# Side-chain recognition between a minibinder and ribosomal RNA large subunit methyltransferase H

The target was ribosomal RNA large subunit methyltransferase H, a bacterial enzyme that methylates 23S ribosomal RNA. The binder was a helical miniprotein of 86 residues.

Target sequence: MKLQLIAVGHKMPDWINAGYADYVRRMPGDLQLALTEIKPGHRVAGADGARARQLEAARILAAITPGAVRVVLDERGTQATTRELAGWLENWMGEGLTPAFVIGGADGLDDSVKAGAGKLFGLSRLTLPHALARVILAEQLYRAACIIKGHPYHRD

Starting design: GEEELEEIEELFEELDEIEEQAEEVAEEEDQEELAIIKEINAIFRRLARRYVRRGKLRLARSTLRAIIRFARVQLAKLRAAKRARQ

A model of the two together, with the target as the first chain:
């Protein structure tokens, strides 16, 4: 199963890119994580973020692999333990489905992306800088993969 | 080099201090939020330790500085919430 991550934002700081890559390298070969970065929508002077989010939504929806289960990251979404996340991955694998995780930019996600989601997933009740979200998600997916494979995850 | 390792050790200690202050300030109603802060800190603390073991000291420093900034914001929010309840 190939996990898709679609994240708004590009030209991220080196420590974000390196942190994300570190967890991706640890993923099992049958649980590989692939990142698609979405260029942020253009901000027009004096306009709010809604137009940028709508442009991003079109790019996001076009990037999702056909038939993928859309999992939208939203602080108001369902919290899940690592074991619950592992259960989701196992279920999708058994059904021949692939998840597409979606992370919005600094202004969040347009409602059109959320409305079509198979799941709204809350990484944290805390408002996270969007760049931290991709590293945290990669770490959580790695922990879930360790549960699926029966490998001990060492926090050190 | 040696200076970078000493700075990195100081950054780990600074993160520990911020976390301790968050624990001291957090009231009963803050405990779920505190647990989340500690989990996020632990993720990036582990990542920074891996960079040190691999000799990637600049990445370790950048990672620690970034999570310290996050932790300070969270501590300030906990303090503000406590003041608002008084």
């Amino acid at each position: 199963m190939k996990l898709q991550l679609i994240a708004v934002g590009h030209k991220m700081p080196d420590w974000i890119n390196a942190g994300y890559a570190d967890y991706v390298r640890r993923m099992p070969g049958d649980l590989q994580l692939a990142l698609t970065e979405i260029k942020p929508g253009h901000r027009v002077a004096g306009a709010d973020g809604a137009r940028a989010r709508q442009l991003e939504a079109a790019r996001i929806l076009a990037a999702i692999t056909p038939g993928a289960v859309r999992v939208v990251l939203d602080e108001r979404g369902t919290q899940a333990t690592t074991r619950e996340l592992a259960g989701w991955l196992e279920n999708w694998m058994g059904e021949g489905l692939t998840p597409a995780f979606v992370i919005g930019g600094a202004d969040g996600l347009d409602d059109s992306v959320k409305a079509g989601a198979g799941k709204l997933f809350g990484l944290s009740r805390l408002t996270l800088p969007h760049a931290l979200a991709r590293v945290i998600l990669a770490e959580q997916l790695y922990r879930a993969a360790c549960i699926i494979k029966g490998h001990p995850y060492h926090r050190d | 080099g040696e200076e970078e390792l000493e700075e990195i050790e100081e950054l780990f200690e600074e993160l520990d201090e911020i976390e301790e202050q968050a624990e001291e300030v957090a009231e009963e109603e803050d405990q779920e939020e505190l647990a989340i802060i500690k989990e996020i800190n632990a993720i990036f603390r582990r990542l920074a330790r891996r960079y040190v073991r691999r000799g990637k000291l600049r990445l370790a420093r950048s990672t620690l500085r970034a999570i310290i900034r996050f932790a300070r914001v969270q501590l300030a929010k906990l303090r503000a919430a406590k003041r608002a309840r008084q």

The site comprised helical target residues between D14 and R26 and between L132 and R143, together with the loop from S124 to P129 and the C-terminal tail. The binder faced it with its second and third helices. All structures and outcomes described here were computed, and none rests on a measured affinity.

## Trial 1: L to A at position 47

This edit was predicted to weaken binding greatly. On the binder's second helix, L47 had rested against target G19, whereas alanine made no lasting contact. Because glycine has no side chain, its partner probably had to supply the bulk.

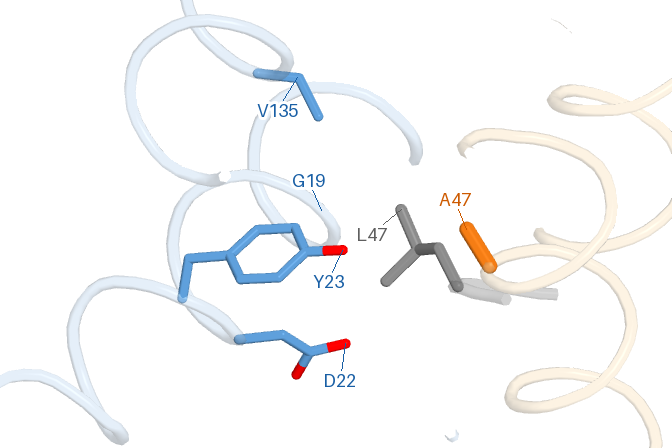
L to A at position 47, with the old side chain gray, the new one orange, and target G19, D22, Y23 and V135 blue. The close-ups each come from a single predicted structure, whose polar contacts are dashed; the text follows the consensus of the predictions, so the two can differ.

## Trial 2: R to Q at position 54

Glutamine was expected to leave affinity about the same and was not kept. R54, on the second helix, had formed a salt bridge with target D22 while lying near target R25 and R26. Glutamine only grazed D22, so lost attraction and relieved repulsion may have balanced.

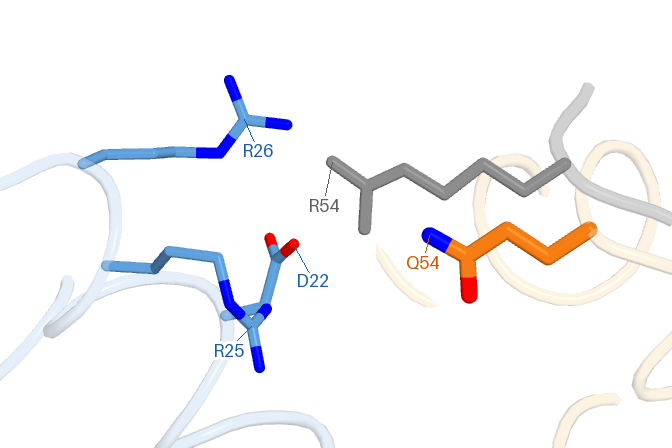
R to Q at position 54, with target D22, R25 and R26.

## Trial 3: S to Q at position 62

Predicted binding hardly changed, and serine stayed. Both side chains lay against target W15 from the third helix, and the longer one found no additional partner.

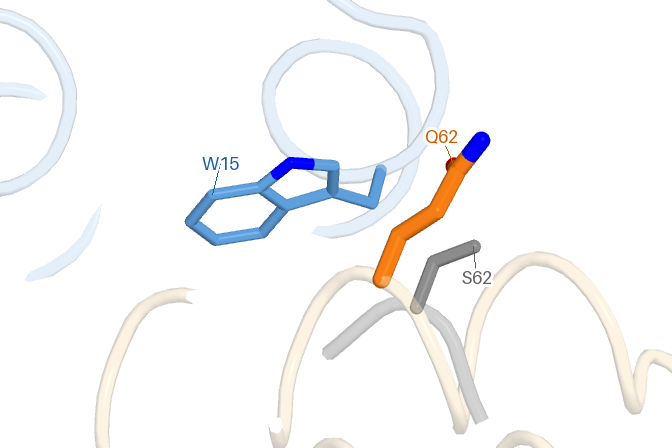
S to Q at position 62, with target W15.

## Trial 4: I to K at position 43

The lysine variant was expected to be a weaker binder. I43, on the second helix, had nestled against target I136 and E139. Lysine formed a salt bridge with E139 but approached the positive target R143, and binder R46 lost its own bridge to E139. The new ion pair apparently did not repay these costs and the lost nonpolar contact.

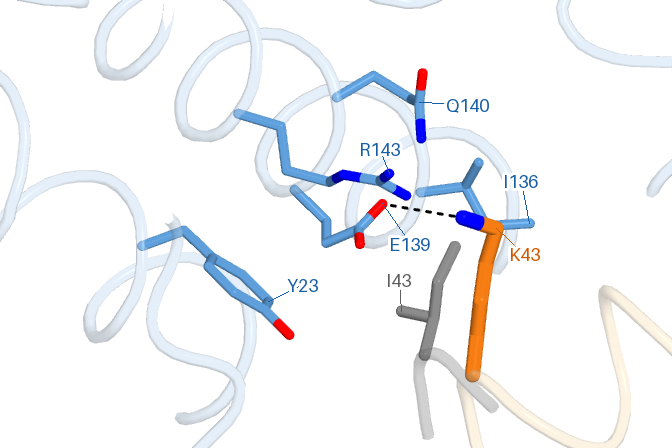
I to K at position 43, with target I136, E139 and R143.

## Trial 5: R to Q at position 46

This edit was predicted to strengthen binding and was carried forward. R46, on the second helix, had paired with target E139 and hydrogen-bonded to target Y153, but pressed against the like-charged target R155. Glutamine hydrogen-bonded to target Y23, Y153 and R155, while binder R53 gained a salt bridge with target D156. A neutral residue probably suited the neighborhood of R155 better.

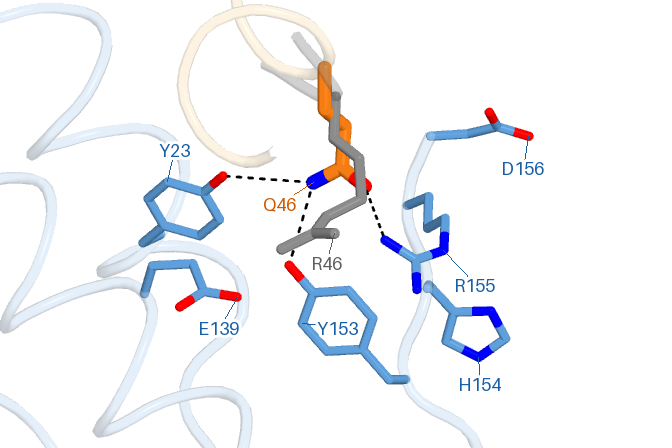
R to Q at position 46, with target Y23, E139, Y153 and R155.

## Trial 6: F to Y at position 44

Tyrosine was expected to reduce affinity sharply relative to the best design so far. From the second helix, F44 had engaged a nonpolar cluster of target W15, L132, V135 and I136. Tyrosine hydrogen-bonded to the W15 backbone but lost L132 and I136, and binder Q46 and R50 lost hydrogen bonds. Accommodating the hydroxyl seemed to disturb the wider interface.

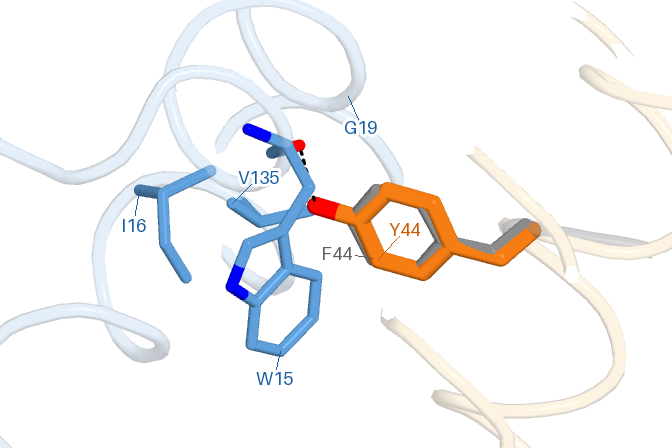
F to Y at position 44, with the old binder laid onto the new pose, beside target W15, I16, G19 and V135.

## Trial 7: I to M at position 36 and Q to I at position 46

Together these second-helix edits left predicted affinity essentially unchanged, and neither was retained. Methionine met target R125 and L126, as isoleucine had. I46 stayed against target R155 without glutamine's hydrogen bonds. This suggested that neutrality mattered more there than hydrogen bonding, although the edits could have offset each other.

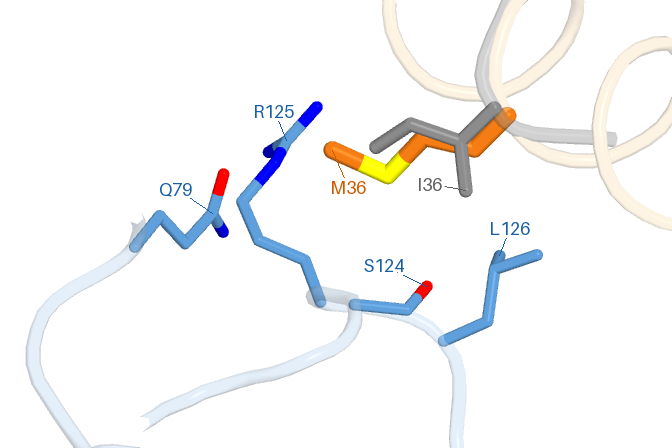
I to M at position 36, with target S124, R125 and L126.

## Trial 8: I to W at position 43

The tryptophan variant was expected to be a much weaker binder. Isoleucine had sat against target E139, but the new complex could not be modelled reliably. The large ring may not have fitted, though no dependable contacts were available to show this.

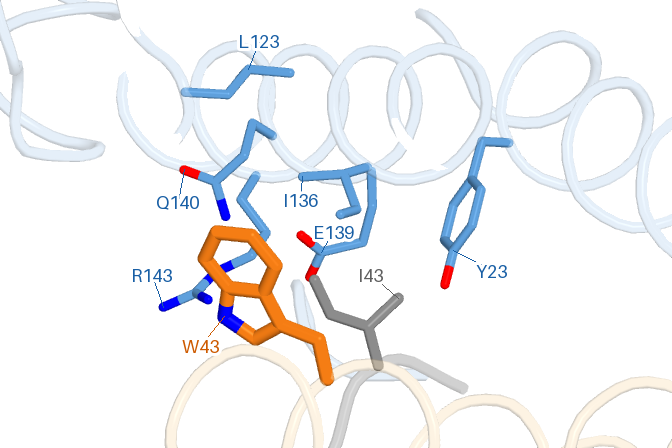
I to W at position 43, with target Y23, I136 and E139.

## Trial 9: S to D at position 62

Aspartate made little difference to predicted binding and was not adopted. It touched target W15, as serine and glutamine had, suggesting a position tolerant of different polar groups.

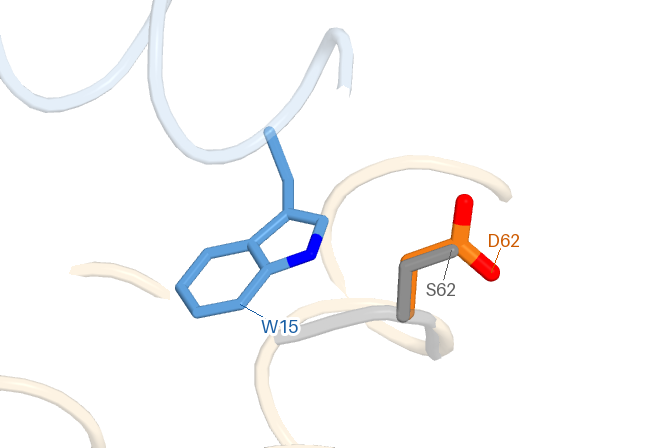
S to D at position 62, with target W15.

## Trial 10: L to S at position 47

Serine was predicted to weaken binding severely. Leucine's contact with target G19 gave way to a marginal one with target Y23, and polar links to target R155 and D156 disappeared elsewhere. As with alanine, the side chain was probably too short to fill the space.

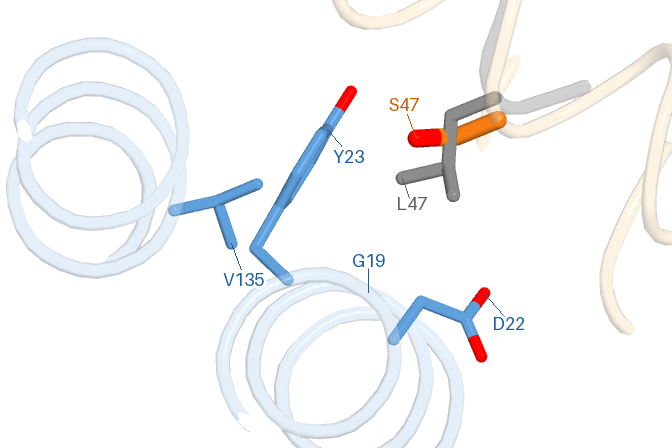
L to S at position 47, with target G19 and Y23.

## Trial 11: E to W at position 33

This second-helix edit was expected to reduce affinity. Tryptophan leaned on target L126 just as glutamate had, while binder Q46 lost hydrogen bonds to target Y23 and R155. The local contacts alone did not explain the decline.

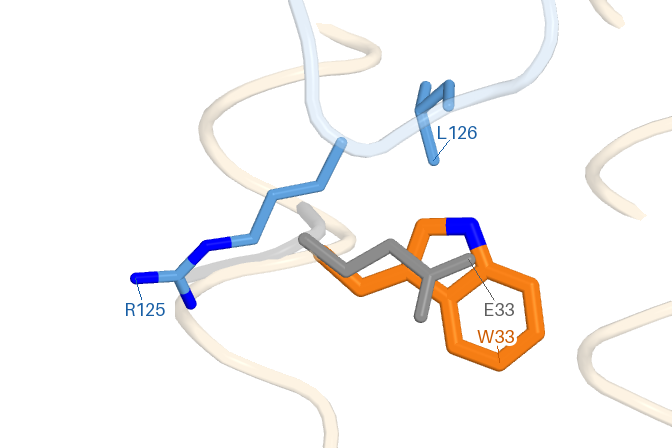
E to W at position 33, with target R125 and L126.

## Trial 12: E to L at position 32

Leucine was predicted to weaken binding. E32, on the second helix, had formed a salt bridge with target R125. Leucine still touched that arginine but could not complement its charge, the likely source of the loss.

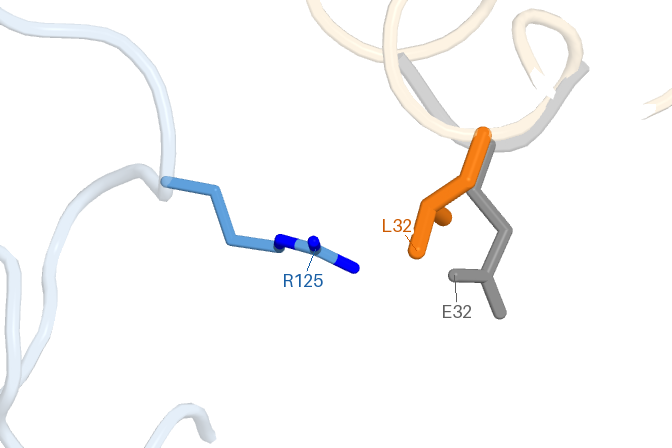
E to L at position 32, with target R125.

## Trial 13: I to V at position 40 and T to M at position 63

The double variant was expected to be a weaker binder. The smaller valine on the second helix still met target I136, and the larger methionine on the third still met target W15. Binder Q46, R50 and Y51 lost hydrogen bonds, but neither edit could be singled out as the cause.

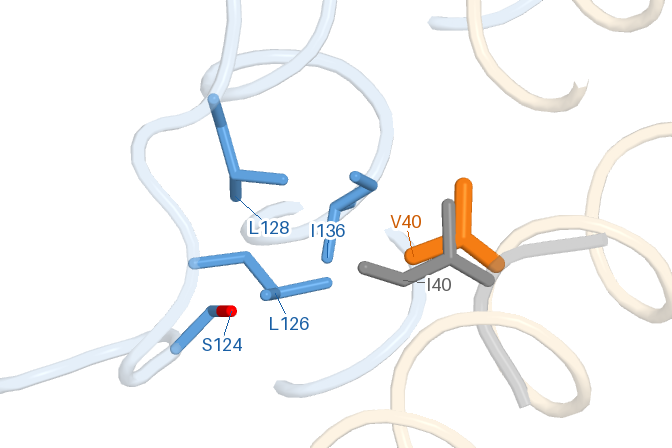
I to V at position 40, with target L126, L128 and I136.

## Trial 14: R to N at position 50

Asparagine was expected to reduce affinity greatly. From the second helix, R50 had formed a salt bridge with target D22 and hydrogen bonds to target Y23 and the backbone of target R155. Asparagine kept only the backbone bond. Arginine's reach and charge apparently outweighed its closeness to target R26.

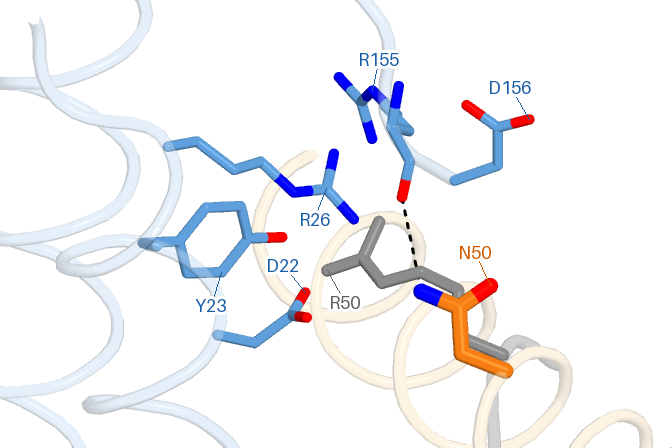
R to N at position 50, with target D22, Y23, R26 and R155.

## Trial 15: R to H at position 54

This edit was predicted to weaken binding. Histidine gave up the salt bridge to target D22 and made no persistent contact, while binder R53 lost its bridge to target D156. Since glutamine had been tolerated in the starting design, the cause may have been histidine's shape more than the missing charge.

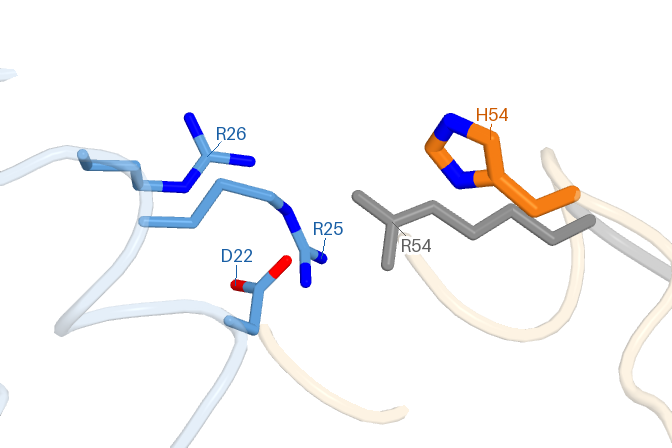
R to H at position 54, with target D22, R25 and R26.

## Trial 16: A to G at position 66

The glycine variant was expected to be a much stronger binder and became the best design so far. On the third helix, alanine had pressed against target W15, which glycine only brushed. Binder E39 gained a salt bridge with target R143 and binder I43 reached target Y23 and I136, although some other contacts lapsed. Glycine usually destabilizes helices, but removing the methyl group may have relieved crowding at W15.

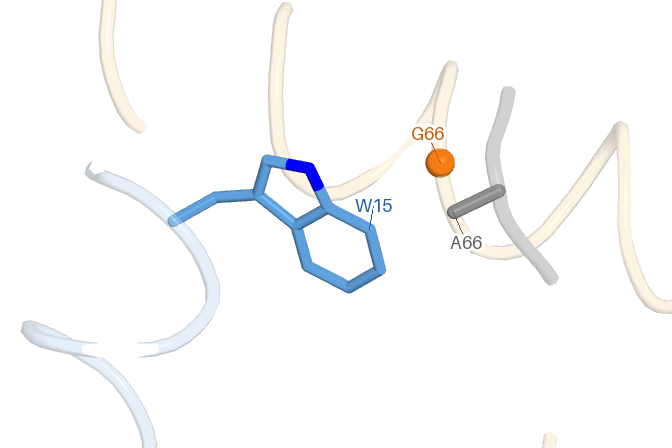
A to G at position 66, with target W15.

## Trial 17: I to A at position 36 and Y to F at position 51

These second-helix edits were expected to enhance affinity, and both were kept. Alanine contacted target R125 as well as L126, and binder I37 also reached L126. Phenylalanine replaced tyrosine's hydrogen bonds to the backbone of target A18 and G19 with nonpolar contact at A18. Smaller side chains may have allowed a closer fit, but their contributions were not separated.

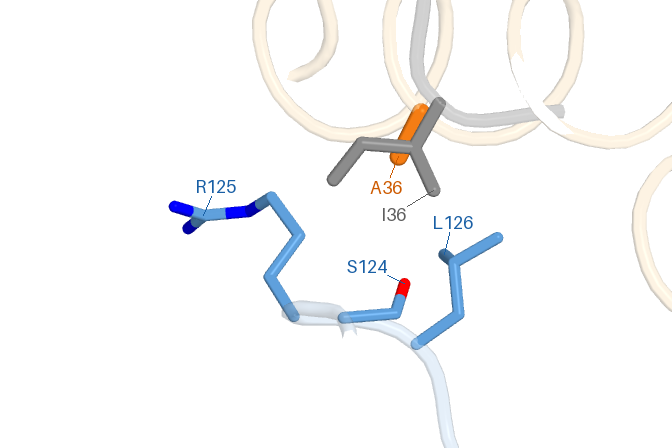
I to A at position 36, with target S124, R125 and L126.

## The resulting design and the target's preferences

The best design overall combined R to Q at position 46, A to G at position 66, I to A at position 36 and Y to F at position 51. It was expected to be a much stronger binder than the starting design, and its interface was modelled with confidence.

Final design: GEEELEEIEELFEELDEIEEQAEEVAEEEDQEELAAIKEINAIFRQLARRFVRRGKLRLARSTLRGIIRFARVQLAKLRAAKRARQ

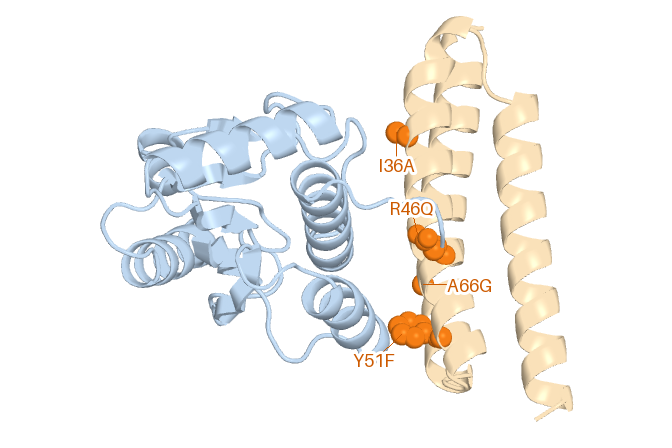
The final complex, with the target pale blue, the binder pale orange, and side chains that differ from the start as orange spheres.

The predictions favored a nonpolar center on the binder: I43 against target I136, F44 in the cluster around target W15 and L132, and L47 over target G19. Around it they favored complementary charges, with binder R50 facing target D22 and binder E32 facing target R125, and a neutral residue at position 46 beside target R155. Glycine was preferred to alanine at position 66, A36 and F51 were favored as a pair, and position 62 accepted varied polar residues.

The predictions weighed most heavily against shortening binder L47 or R50, adding a hydroxyl to F44, or placing tryptophan at position 43. They also disfavored lysine at 43, leucine at 32, tryptophan at 33, histidine at 54, and V40 combined with M63. In the nonpolar center, they favored preserving the fit over adding a hydrogen bond or salt bridge.